The target is a Yippee domain-containing protein from Vitrella brassicaformis, and the sequence used may be a single domain of it.

Target sequence: MGRLFIQYYDKTTAHRCTTCGTHITAKQLVNWIGVMGQRQPAKNYGDCINVDFSSDFEQTLSSGTYTLRSVYCRVCRNYLGWKYVASGTGDPGNKEKEGTYMLLDDNLEPIEV

Starting binder sequence: DELIEAIVRAAEEGDYKRAERLLDELAKEPNFSKRLNELRRAFERRGMGIEFAKIAISFMFDQ

Here is the predicted structure of the unmutated complex.
């Protein structure tokens, strides 16, 4: 029972953890591209695999208050980004983010530039 | 590691704005991804994993 359960995407489309090569997400799962946070490039993805999460926490950002969780590589514990678990009160536009993942470009490879 | 310890100390003191400013210095280093993980581990050793997550998200992404 000590073996990790590891999933795989097609190797030609997969984005893999830069540290350990574990499949995390795929090119076709990108919802939108933006320079979120302006300091580190990130993209929004509809799904990912082979990750672990922190506990949920609430955080207020300029766009609204969210319930978030951190996303880590299941194999090497590399910090990958966060998941929007729920949008809080207010802006209906933020509901589109629920269930999606913001993952850092620098922690994934190969990545389209 | 003086910078990582300074960030942890700022967070321990509740001075999250200082922690984020110091994180800006960390982000100027080559291989920020590796440094961010070293910072995460330092926070986790002190039971501050959620504090790390909040600071990182606020620094990298404010939307």
């Amino acid at each position: 029972m000590g073996r990790l359960f590891i999933q795989y995407y097609d190797k030609t489309t997969a984005h893999r953890c830069t540290t350990c090569g574990t499949h995390i997400t795929a090119k076709q799962l990108v919802n939108w591209i933006g320079v979120m946070g302006q300091r580190q490039p990130a993209k929004n993805y509809g799904d990912c695999i082979n990750v672990d999460f922190s506990s949920d926490f609430e955080q207020t950002l300029s766009s609204g208050t969210y319930t978030l969780r951190s996303v880590y590589c299941r194999v090497c514990r590399n910090y990958l980004g966060w998941k929007y678990v729920a949008s809080g009160t207010g802006d209906p536009g933020n509901k589109e983010k629920e269930g999606t993942y913001m993952l850092l470009d620098d922690n994934l490879e190969p990545i389209e530039v | 590691d003086e910078l990582i310890e300074a960030i942890v100390r700022a967070a321990e003191e509740g001075d999250y704005k200082r922690a984020e400013r110091l994180l800006d210095e960390l982000a100027k280093e080559p291989n920020f991804s590796k440094r961010l993980n070293e910072l995460r581990r330092a926070f986790e050793r002190r039971g501050m994993g959620i504090e790390f997550a909040k600071i990182a998200i606020s620094f990298m992404f404010d939307q």

Every structure and binding effect described here is a computed prediction, and none has been measured.

The binder bearing Ala27→Ser + Leu36→Phe + Phe59→Tyr + Met60→Ser is predicted to stick to the target about as well as the parent sequence, which for now is the starting binder. In the binder's helix 4, Ser60 gives up methionine's contact with target Leu104 but meets Trp82 and hydrogen-bonds to Gln40 and the Arg39 backbone. Tyr59 still lies against target Arg39, though without its backbone hydrogen bond. Phe36, in helix 3, keeps leucine's contact with target Tyr79, and Ser27, in helix 2, makes no lasting contact. Gains and losses may cancel, and the parent sequence stays.

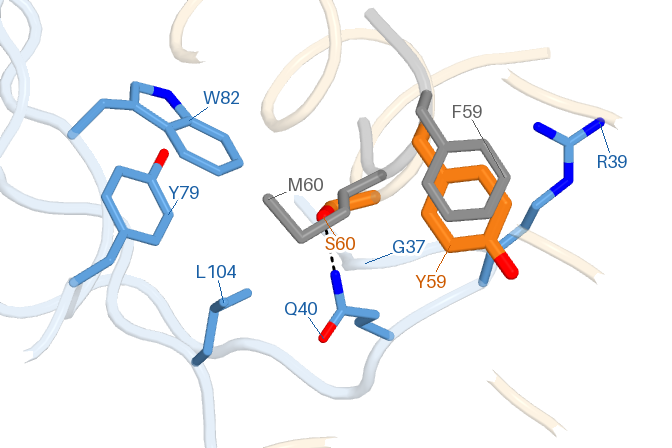
Met60→Ser and Phe59→Tyr near target Arg39, Gln40, Trp82 and Leu104, with old side chains gray, new ones orange and target residues blue. Here and below, any dashes link polar atoms that lie close in one sampled model; the text goes by what most predictions agree on, which may be fewer bonds.

Phe52→Leu + Met60→Glu, when placed in the parent sequence, shifts predicted binding sharply for the worse. No reliable bound arrangement emerges, so only the old contacts can guide us. Binder Phe52 rests against target Tyr79, and Met60 against Gln40 and Leu104. Shrinking the ring may weaken the first contact, and a charge beside a leucine may be costly where a small neutral serine was tolerated. Neither edit is kept.

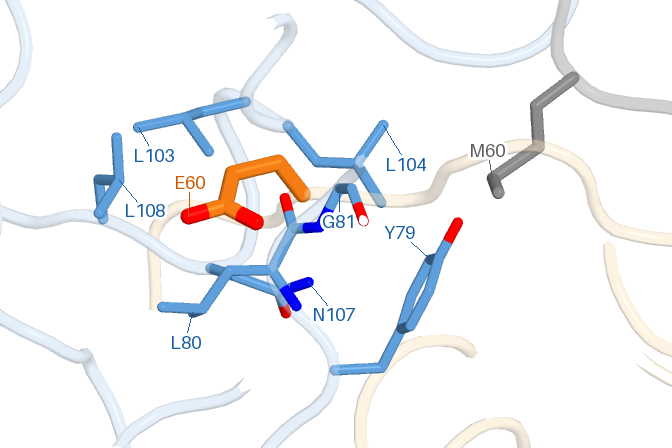
Met60→Glu, laid onto the earlier design's pose, near target Tyr79, Leu104 and Asn107.

Next comes Arg40→Lys + Ala53→Lys, whose computed binding is far weaker than that of the parent sequence. The model cannot place this design with confidence. Binder Arg40, in helix 3, normally leans on target Tyr72 and hydrogen-bonds to the Arg77 backbone, while Ala53, in helix 4, touches target Phe57. Lysine preserves arginine's charge but is a drastic replacement for a methyl group, so position 53 is the likelier culprit. Both edits are dropped.

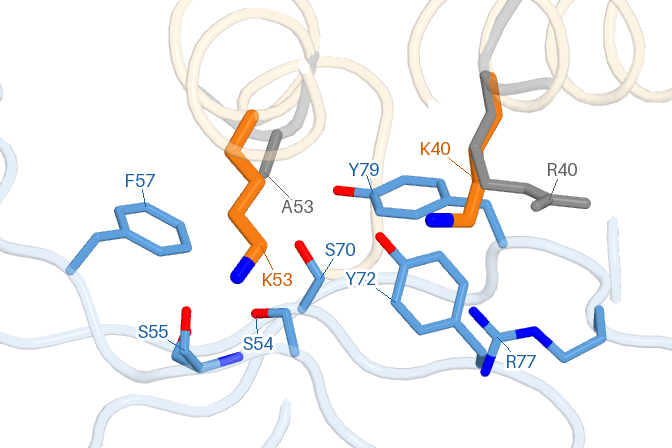
Arg40→Lys and Ala53→Lys, laid onto the earlier design's pose, near target Phe57, Tyr72 and Arg77.

With Ile50→Val + Gln63→Ser, binding holds roughly steady, per the model. Binder Val50 still reaches target Phe57 despite being a carbon smaller. At the binder's tail, Ser63 loses contact with target Met36 and Ser63 but continues to hydrogen-bond to Ser62 through its backbone, something that needs no particular side chain. The parent sequence is unchanged.

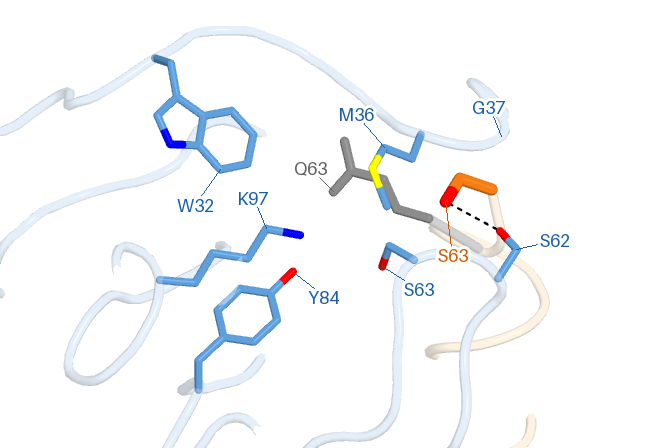
Gln63→Ser near target Met36, Ser62 and Ser63.

The model suggests that Leu36→Phe + Phe59→Met leaves affinity for the target lower than before. Binder Phe36 still meets target Tyr79, Met59 keeps both the contact and the backbone hydrogen bond with target Arg39, and binder Met60 even gains target Trp82. These contacts do not explain the decline, and the edits are set aside.

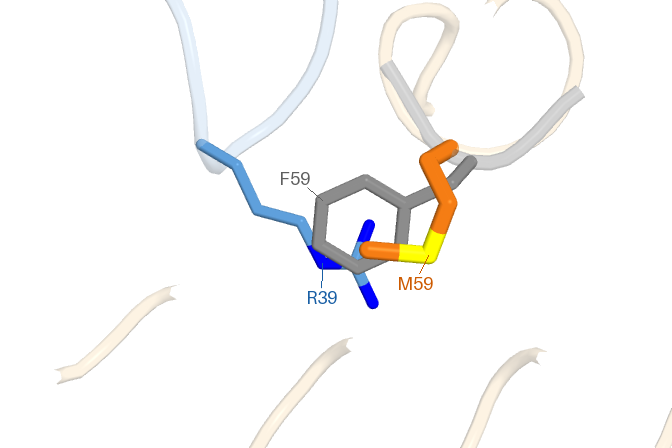
Phe59→Met beside target Arg39.

A binder carrying Ile57→Glu + Phe59→Asn is expected to hold the target far less well than the parent sequence. It has no trustworthy docked structure. Binder Ile57 ordinarily sits among target Phe57, Gln59, Leu61, Leu68 and Trp82, a largely hydrophobic pocket. Burying a carboxylate there would strip away its water with little in return, although losing the ring that lies against target Arg39 could also contribute. Neither edit survives.

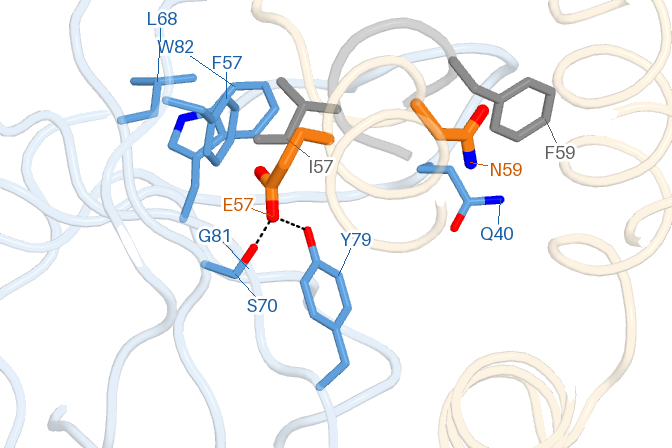
Ile57→Glu and Phe59→Asn near target Gln40, Phe57, Leu68 and Trp82.

Putting Ala27→Arg + Asn37→Gln into the parent sequence shifts modelled binding favorably. Binder Arg27 settles against target Gln40, which alanine only grazed. In helix 3, Gln37 loses asparagine's hydrogen bond to target Asn78, but keeps the one to the Tyr79 backbone and now lies against both residues. Target Tyr79 also gains binder Arg40 as a neighbor while largely losing Leu36. The longer side chains may fill the interface better, though their shares cannot be separated. This design becomes the parent sequence.

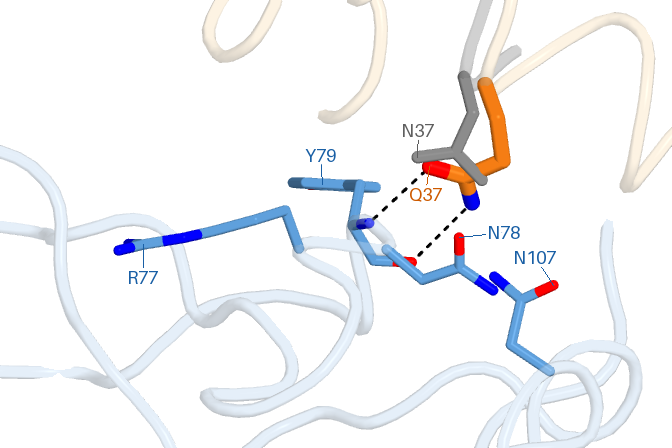
Asn37→Gln near target Arg77, Asn78 and Tyr79.

For Arg27→Glu + Ala53→Ile + Met60→Val + Gln63→Pro, predicted binding is much weaker than that of the parent sequence. No dependable complex results. The edits reverse a charge beside target Gln40, add bulk against Phe57, shorten the side chain reaching Leu104 and remove a glutamine that hydrogen-bonds to the Gly37 backbone. Any could matter, but enlarging binder Ala53 has again accompanied a large loss. None is carried forward.

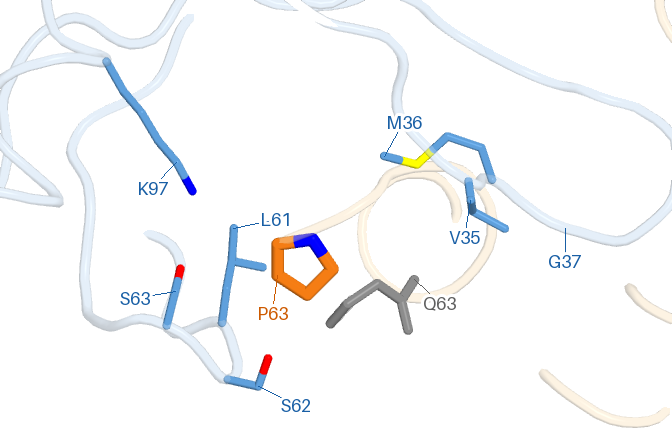
Gln63→Pro near target Met36, Gly37, Ser62 and Ser63.

On trying Arg27→Ala + Leu36→Ala, the model has binding drop steeply. It finds no convincing placement for the binder. Arg27 had rested on target Gln40, while Leu36 only brushed target Tyr79 and Leu104. Such light contact hardly explains the loss. Since Ala27 was acceptable in the starting binder, Leu36 may matter more than it appears, perhaps by supporting the binder's own helices. The parent sequence stands.

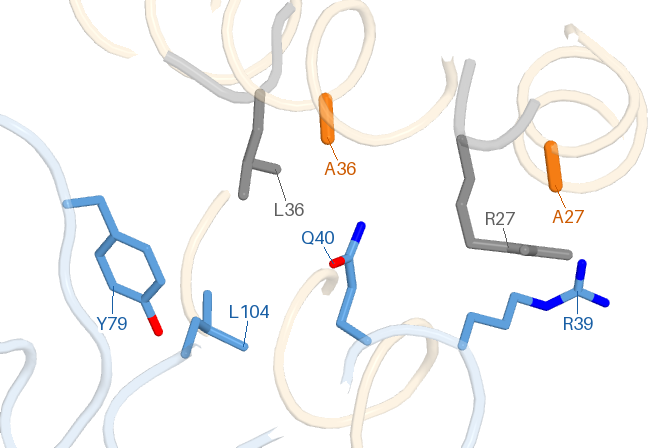
Arg27→Ala and Leu36→Ala near target Arg39, Gln40, Tyr79 and Leu104.

According to the model, Arg27→Ala + Met60→Phe + Phe61→Gln + Asp62→Asn leaves affinity higher than before. Binder Phe60 retains methionine's contacts with target Gln40 and Leu104 and adds Trp82, a set of residues that Phe61 had been touching. Gln61 instead lies against target Met36, Leu61 and Trp82 and hydrogen-bonds to Tyr84. In effect, the aromatic ring moves back one position, where it may fit better.

Binder Asp24 also regains its salt bridge to target Arg39, and Leu36 and Ala56 meet target Tyr79. The gain comes despite Ala27 losing target Gln40, Asn62 losing the hydrogen bonds to Ser62, and Phe59 leaving Arg39. No single edit can claim the credit, and all four enter the parent sequence.

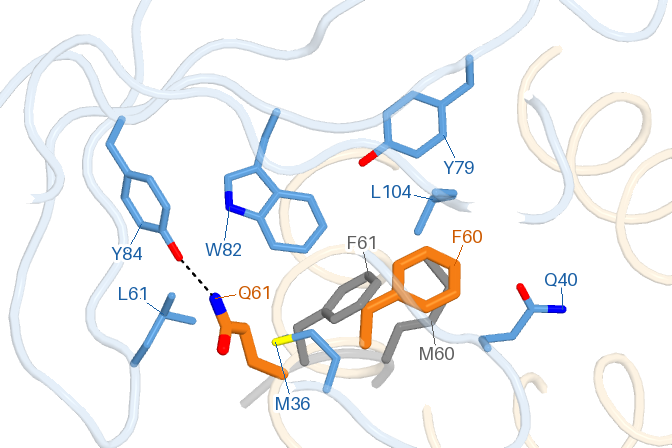
Phe61→Gln and Met60→Phe near target Met36, Leu61, Trp82, Tyr84 and Leu104.

With Asp24→Tyr + Phe52→Trp + Phe60→Ser + Gln61→Tyr, the binder is predicted to stick far worse than the parent sequence. Its position on the target is uncertain. The edits remove the salt bridge to target Arg39, enlarge the ring against Tyr79, take away the ring against Trp82 and Leu104, and replace the glutamine bonded to Tyr84. Ser60 was tolerated earlier alongside binder Phe61, so its effect may depend on its neighbors. All four are discarded.

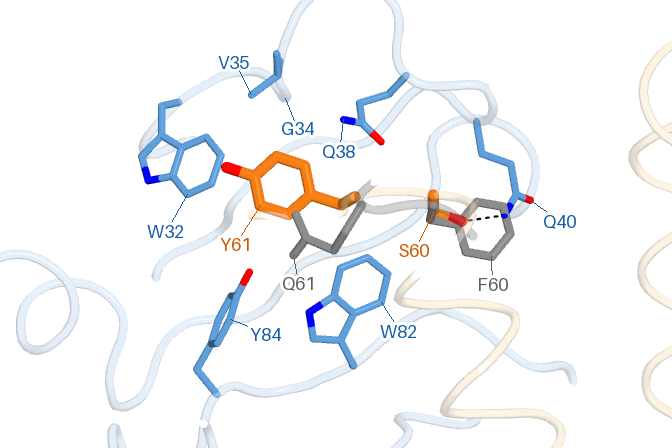
Gln61→Tyr and Phe60→Ser near target Gln40, Trp82 and Tyr84.

Phe52→Tyr + Ala53→Asp + Lys54→Thr + Gln61→Arg, introduced into the parent sequence, moves computed binding strongly in the unfavorable direction. No credible complex is found. Asp53 would bring a charge up to target Phe57, and Thr54 lacks the long chain that lysine lays along target Phe57 and Gln59. Tyr52 adds a hydroxyl near target Tyr79, and Arg61 a bulky cation near Leu61 and Trp82. The blame cannot be divided, and the parent sequence is retained.

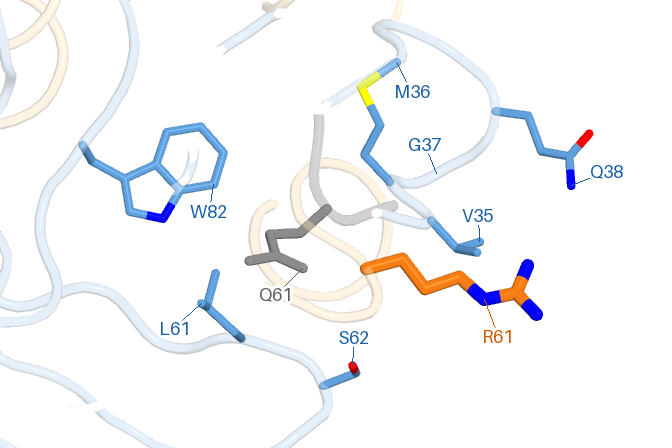
Gln61→Arg near target Met36, Leu61 and Trp82.

The Arg40→Lys + Gln61→Glu design has stronger predicted binding than the parent sequence. Binder Lys40 preserves arginine's contact with target Tyr72 and its hydrogen bond to the Arg77 backbone, and adds Tyr79. This supports the suspicion that Ala53→Lys caused the earlier loss. Glu61 stays against target Leu61 but leaves Met36, Trp82 and Tyr84 to hydrogen-bond with Ser63, a loop residue whose hydroxyl suits a carboxylate. Either edit could supply the gain, and both join the parent sequence.

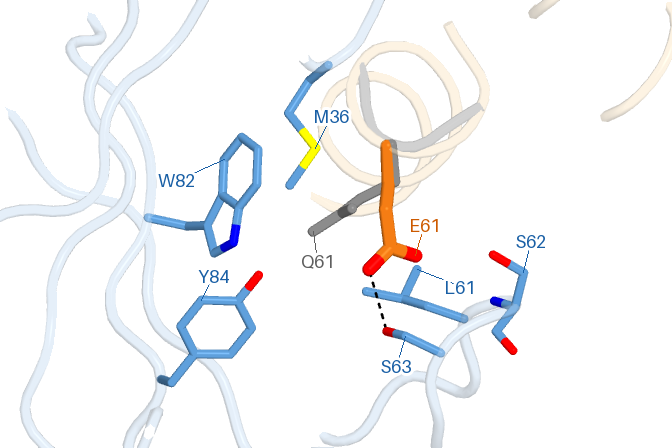
Gln61→Glu near target Leu61, Ser63, Trp82 and Tyr84.

Lys54→Arg + Gln63→Tyr makes binding drop, per the model. Binder Arg54 keeps lysine's contacts with target Phe57 and Gln59 and adds a hydrogen bond to the Glu58 backbone. At the tail, Tyr63 trades target Gly37 for Arg39, which binder Phe59 also touches again. The contacts offer no clear cause, and an added hydrogen bond evidently does not guarantee a better design. The edits are not kept.

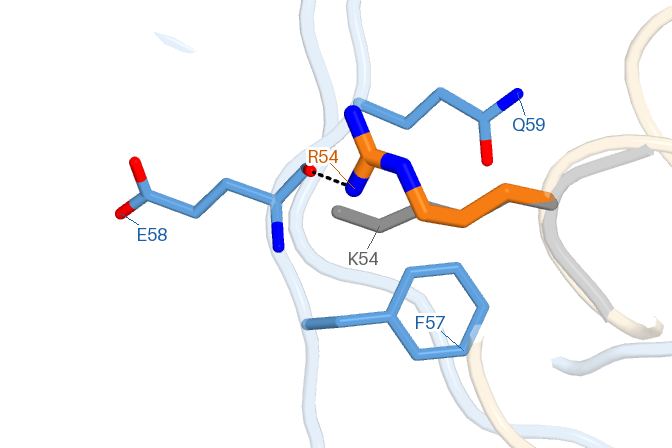
Lys54→Arg beside target Phe57, Glu58 and Gln59.

The prediction for Ser58→Asn + Glu61→Phe puts affinity far lower than before. Binder position 58 only skims target Gln59 with either side chain. Phe61 loses the hydrogen bond to target Ser63 and the contact with Leu61, and lies against Gln38 instead. Phenylalanine served here in the starting binder, but with Phe60 now beside it, the extra ring may lack a good place to sit. The parent sequence remains.

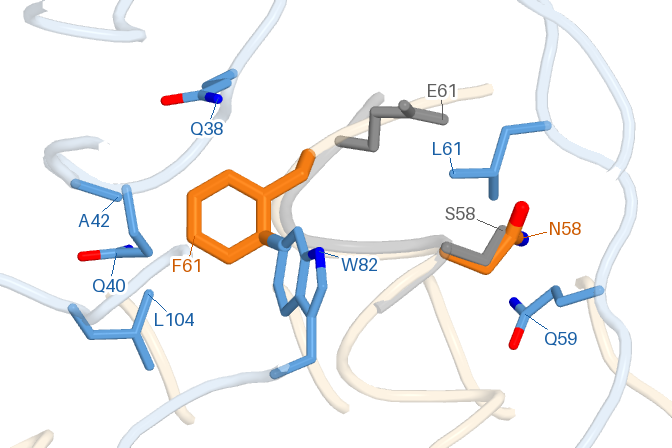
Glu61→Phe and Ser58→Asn near target Gln38, Gln59 and Leu61.

The binder with Ile57→Val + Glu61→Phe is modelled as sticking less well than the parent sequence. Val57 keeps isoleucine's hydrophobic partners and also touches target Gln59. Phe61 this time finds target Leu61, Trp82 and Met102, but again forfeits the hydrogen bond to Ser63. That better seating might explain why the loss is milder than in the previous design. Neither edit is adopted.

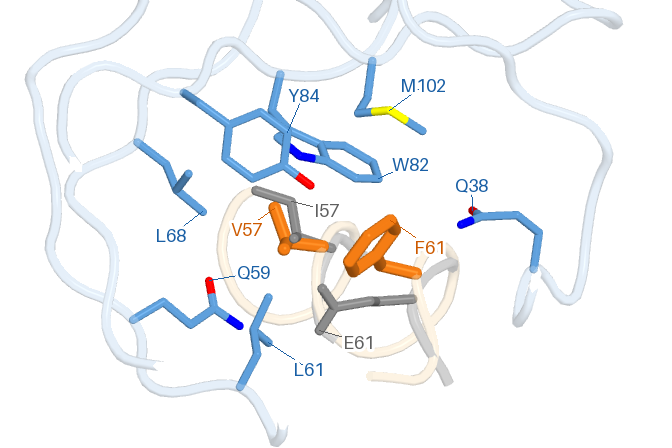
Ile57→Val and Glu61→Phe near target Leu61, Leu68, Trp82 and Met102.

Adding Asp24→Asn + Ala27→Gly + Glu44→Gln + Ile57→Asn to the parent sequence shifts predicted binding heavily for the worse. Binder Asn57 hydrogen-bonds to target Gln59 and Tyr79 and still touches Trp82, but abandons Phe57, Leu61 and Leu68. Polar bonds probably cannot repay the loss of that hydrophobic contact. Asn24 also reduces the salt bridge with target Arg39 to a hydrogen bond, while Gly27 and Gln44 have little or no contact with the target. The edits are rejected.

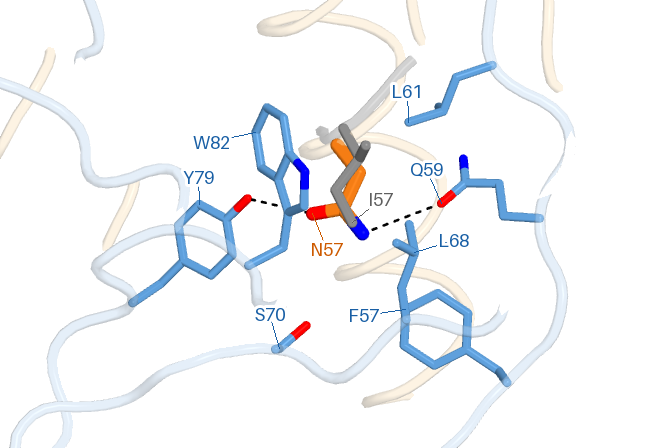
Ile57→Asn near target Phe57, Gln59, Leu61, Leu68, Tyr79 and Trp82.

In the case of Lys54→Arg + Glu61→Phe, computed binding is far weaker than that of the parent sequence. Binder Arg54 again adds its hydrogen bond to the target's Glu58 backbone. Phe61 leaves target Leu61 and Ser63 for Ala42, Trp82 and Leu104, while binder Phe60 loses Trp82, suggesting that the two rings compete for one surface. Both edits have appeared in other weakened designs, so both may contribute, and neither is kept.

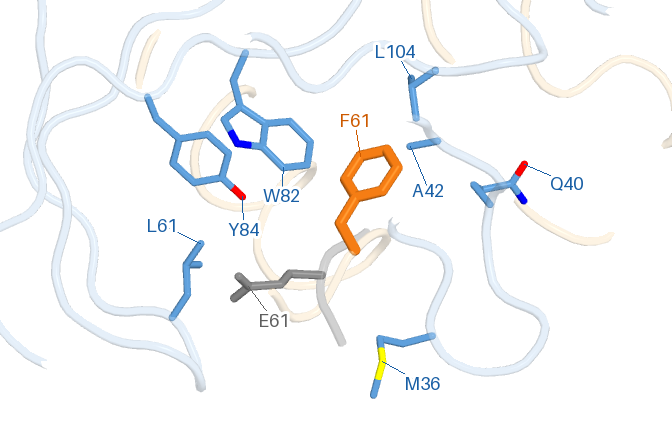
Glu61→Phe near target Ala42, Leu61, Trp82 and Leu104.

The best design overall is the one produced by Arg40→Lys + Gln61→Glu. It differs from the start by Asn37→Gln + Arg40→Lys + Met60→Phe + Phe61→Glu + Asp62→Asn, and it is predicted to bind far better, with a confidently modelled interface.

Its sequence is: DELIEAIVRAAEEGDYKRAERLLDELAKEPNFSKRLQELKRAFERRGMGIEFAKIAISFFENQ

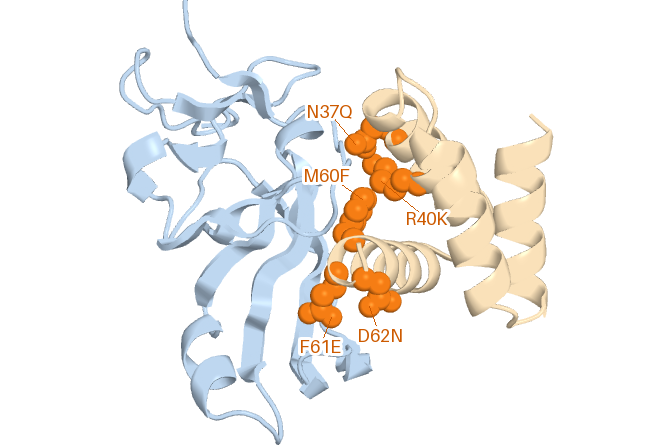
The whole final complex, with the target pale blue, the binder pale orange and the side chains that differ from the start as orange spheres.

The predictions favor a binder whose helix 4 presents a hydrophobic face to this target. Binder Ile57 fills the pocket formed by target Phe57, Leu61, Leu68 and Trp82, and Phe60 covers Gln40, Trp82 and Leu104. Around them, binder Ile50, a small Ala53 and Lys54 meet target Phe57, while Phe52 and Ala56 meet Tyr79. Beside Phe60, position 61 does best as a glutamate reaching target Ser63.

From helix 3, the predictions favor Gln37 and Lys40, long polar side chains that lie along target Tyr79 and hydrogen-bond to the target's backbone. Binder Phe32 against target Gln40, Ser33 bonded to Asp106 and Asn107, and the salt bridge from Asp24 to Arg39 complete the interface, though the first two were never varied.

The predictions argue against polar residues at binder position 57, anything larger than alanine at 53, and a second ring at 61 next to Phe60. Replacing Phe52, putting a charge at 60, trimming Leu36 to alanine and changing Lys54 also appear only in weaker designs. Because the edits always came in combination, these preferences are inferences, and the firmest are those that recur across several designs.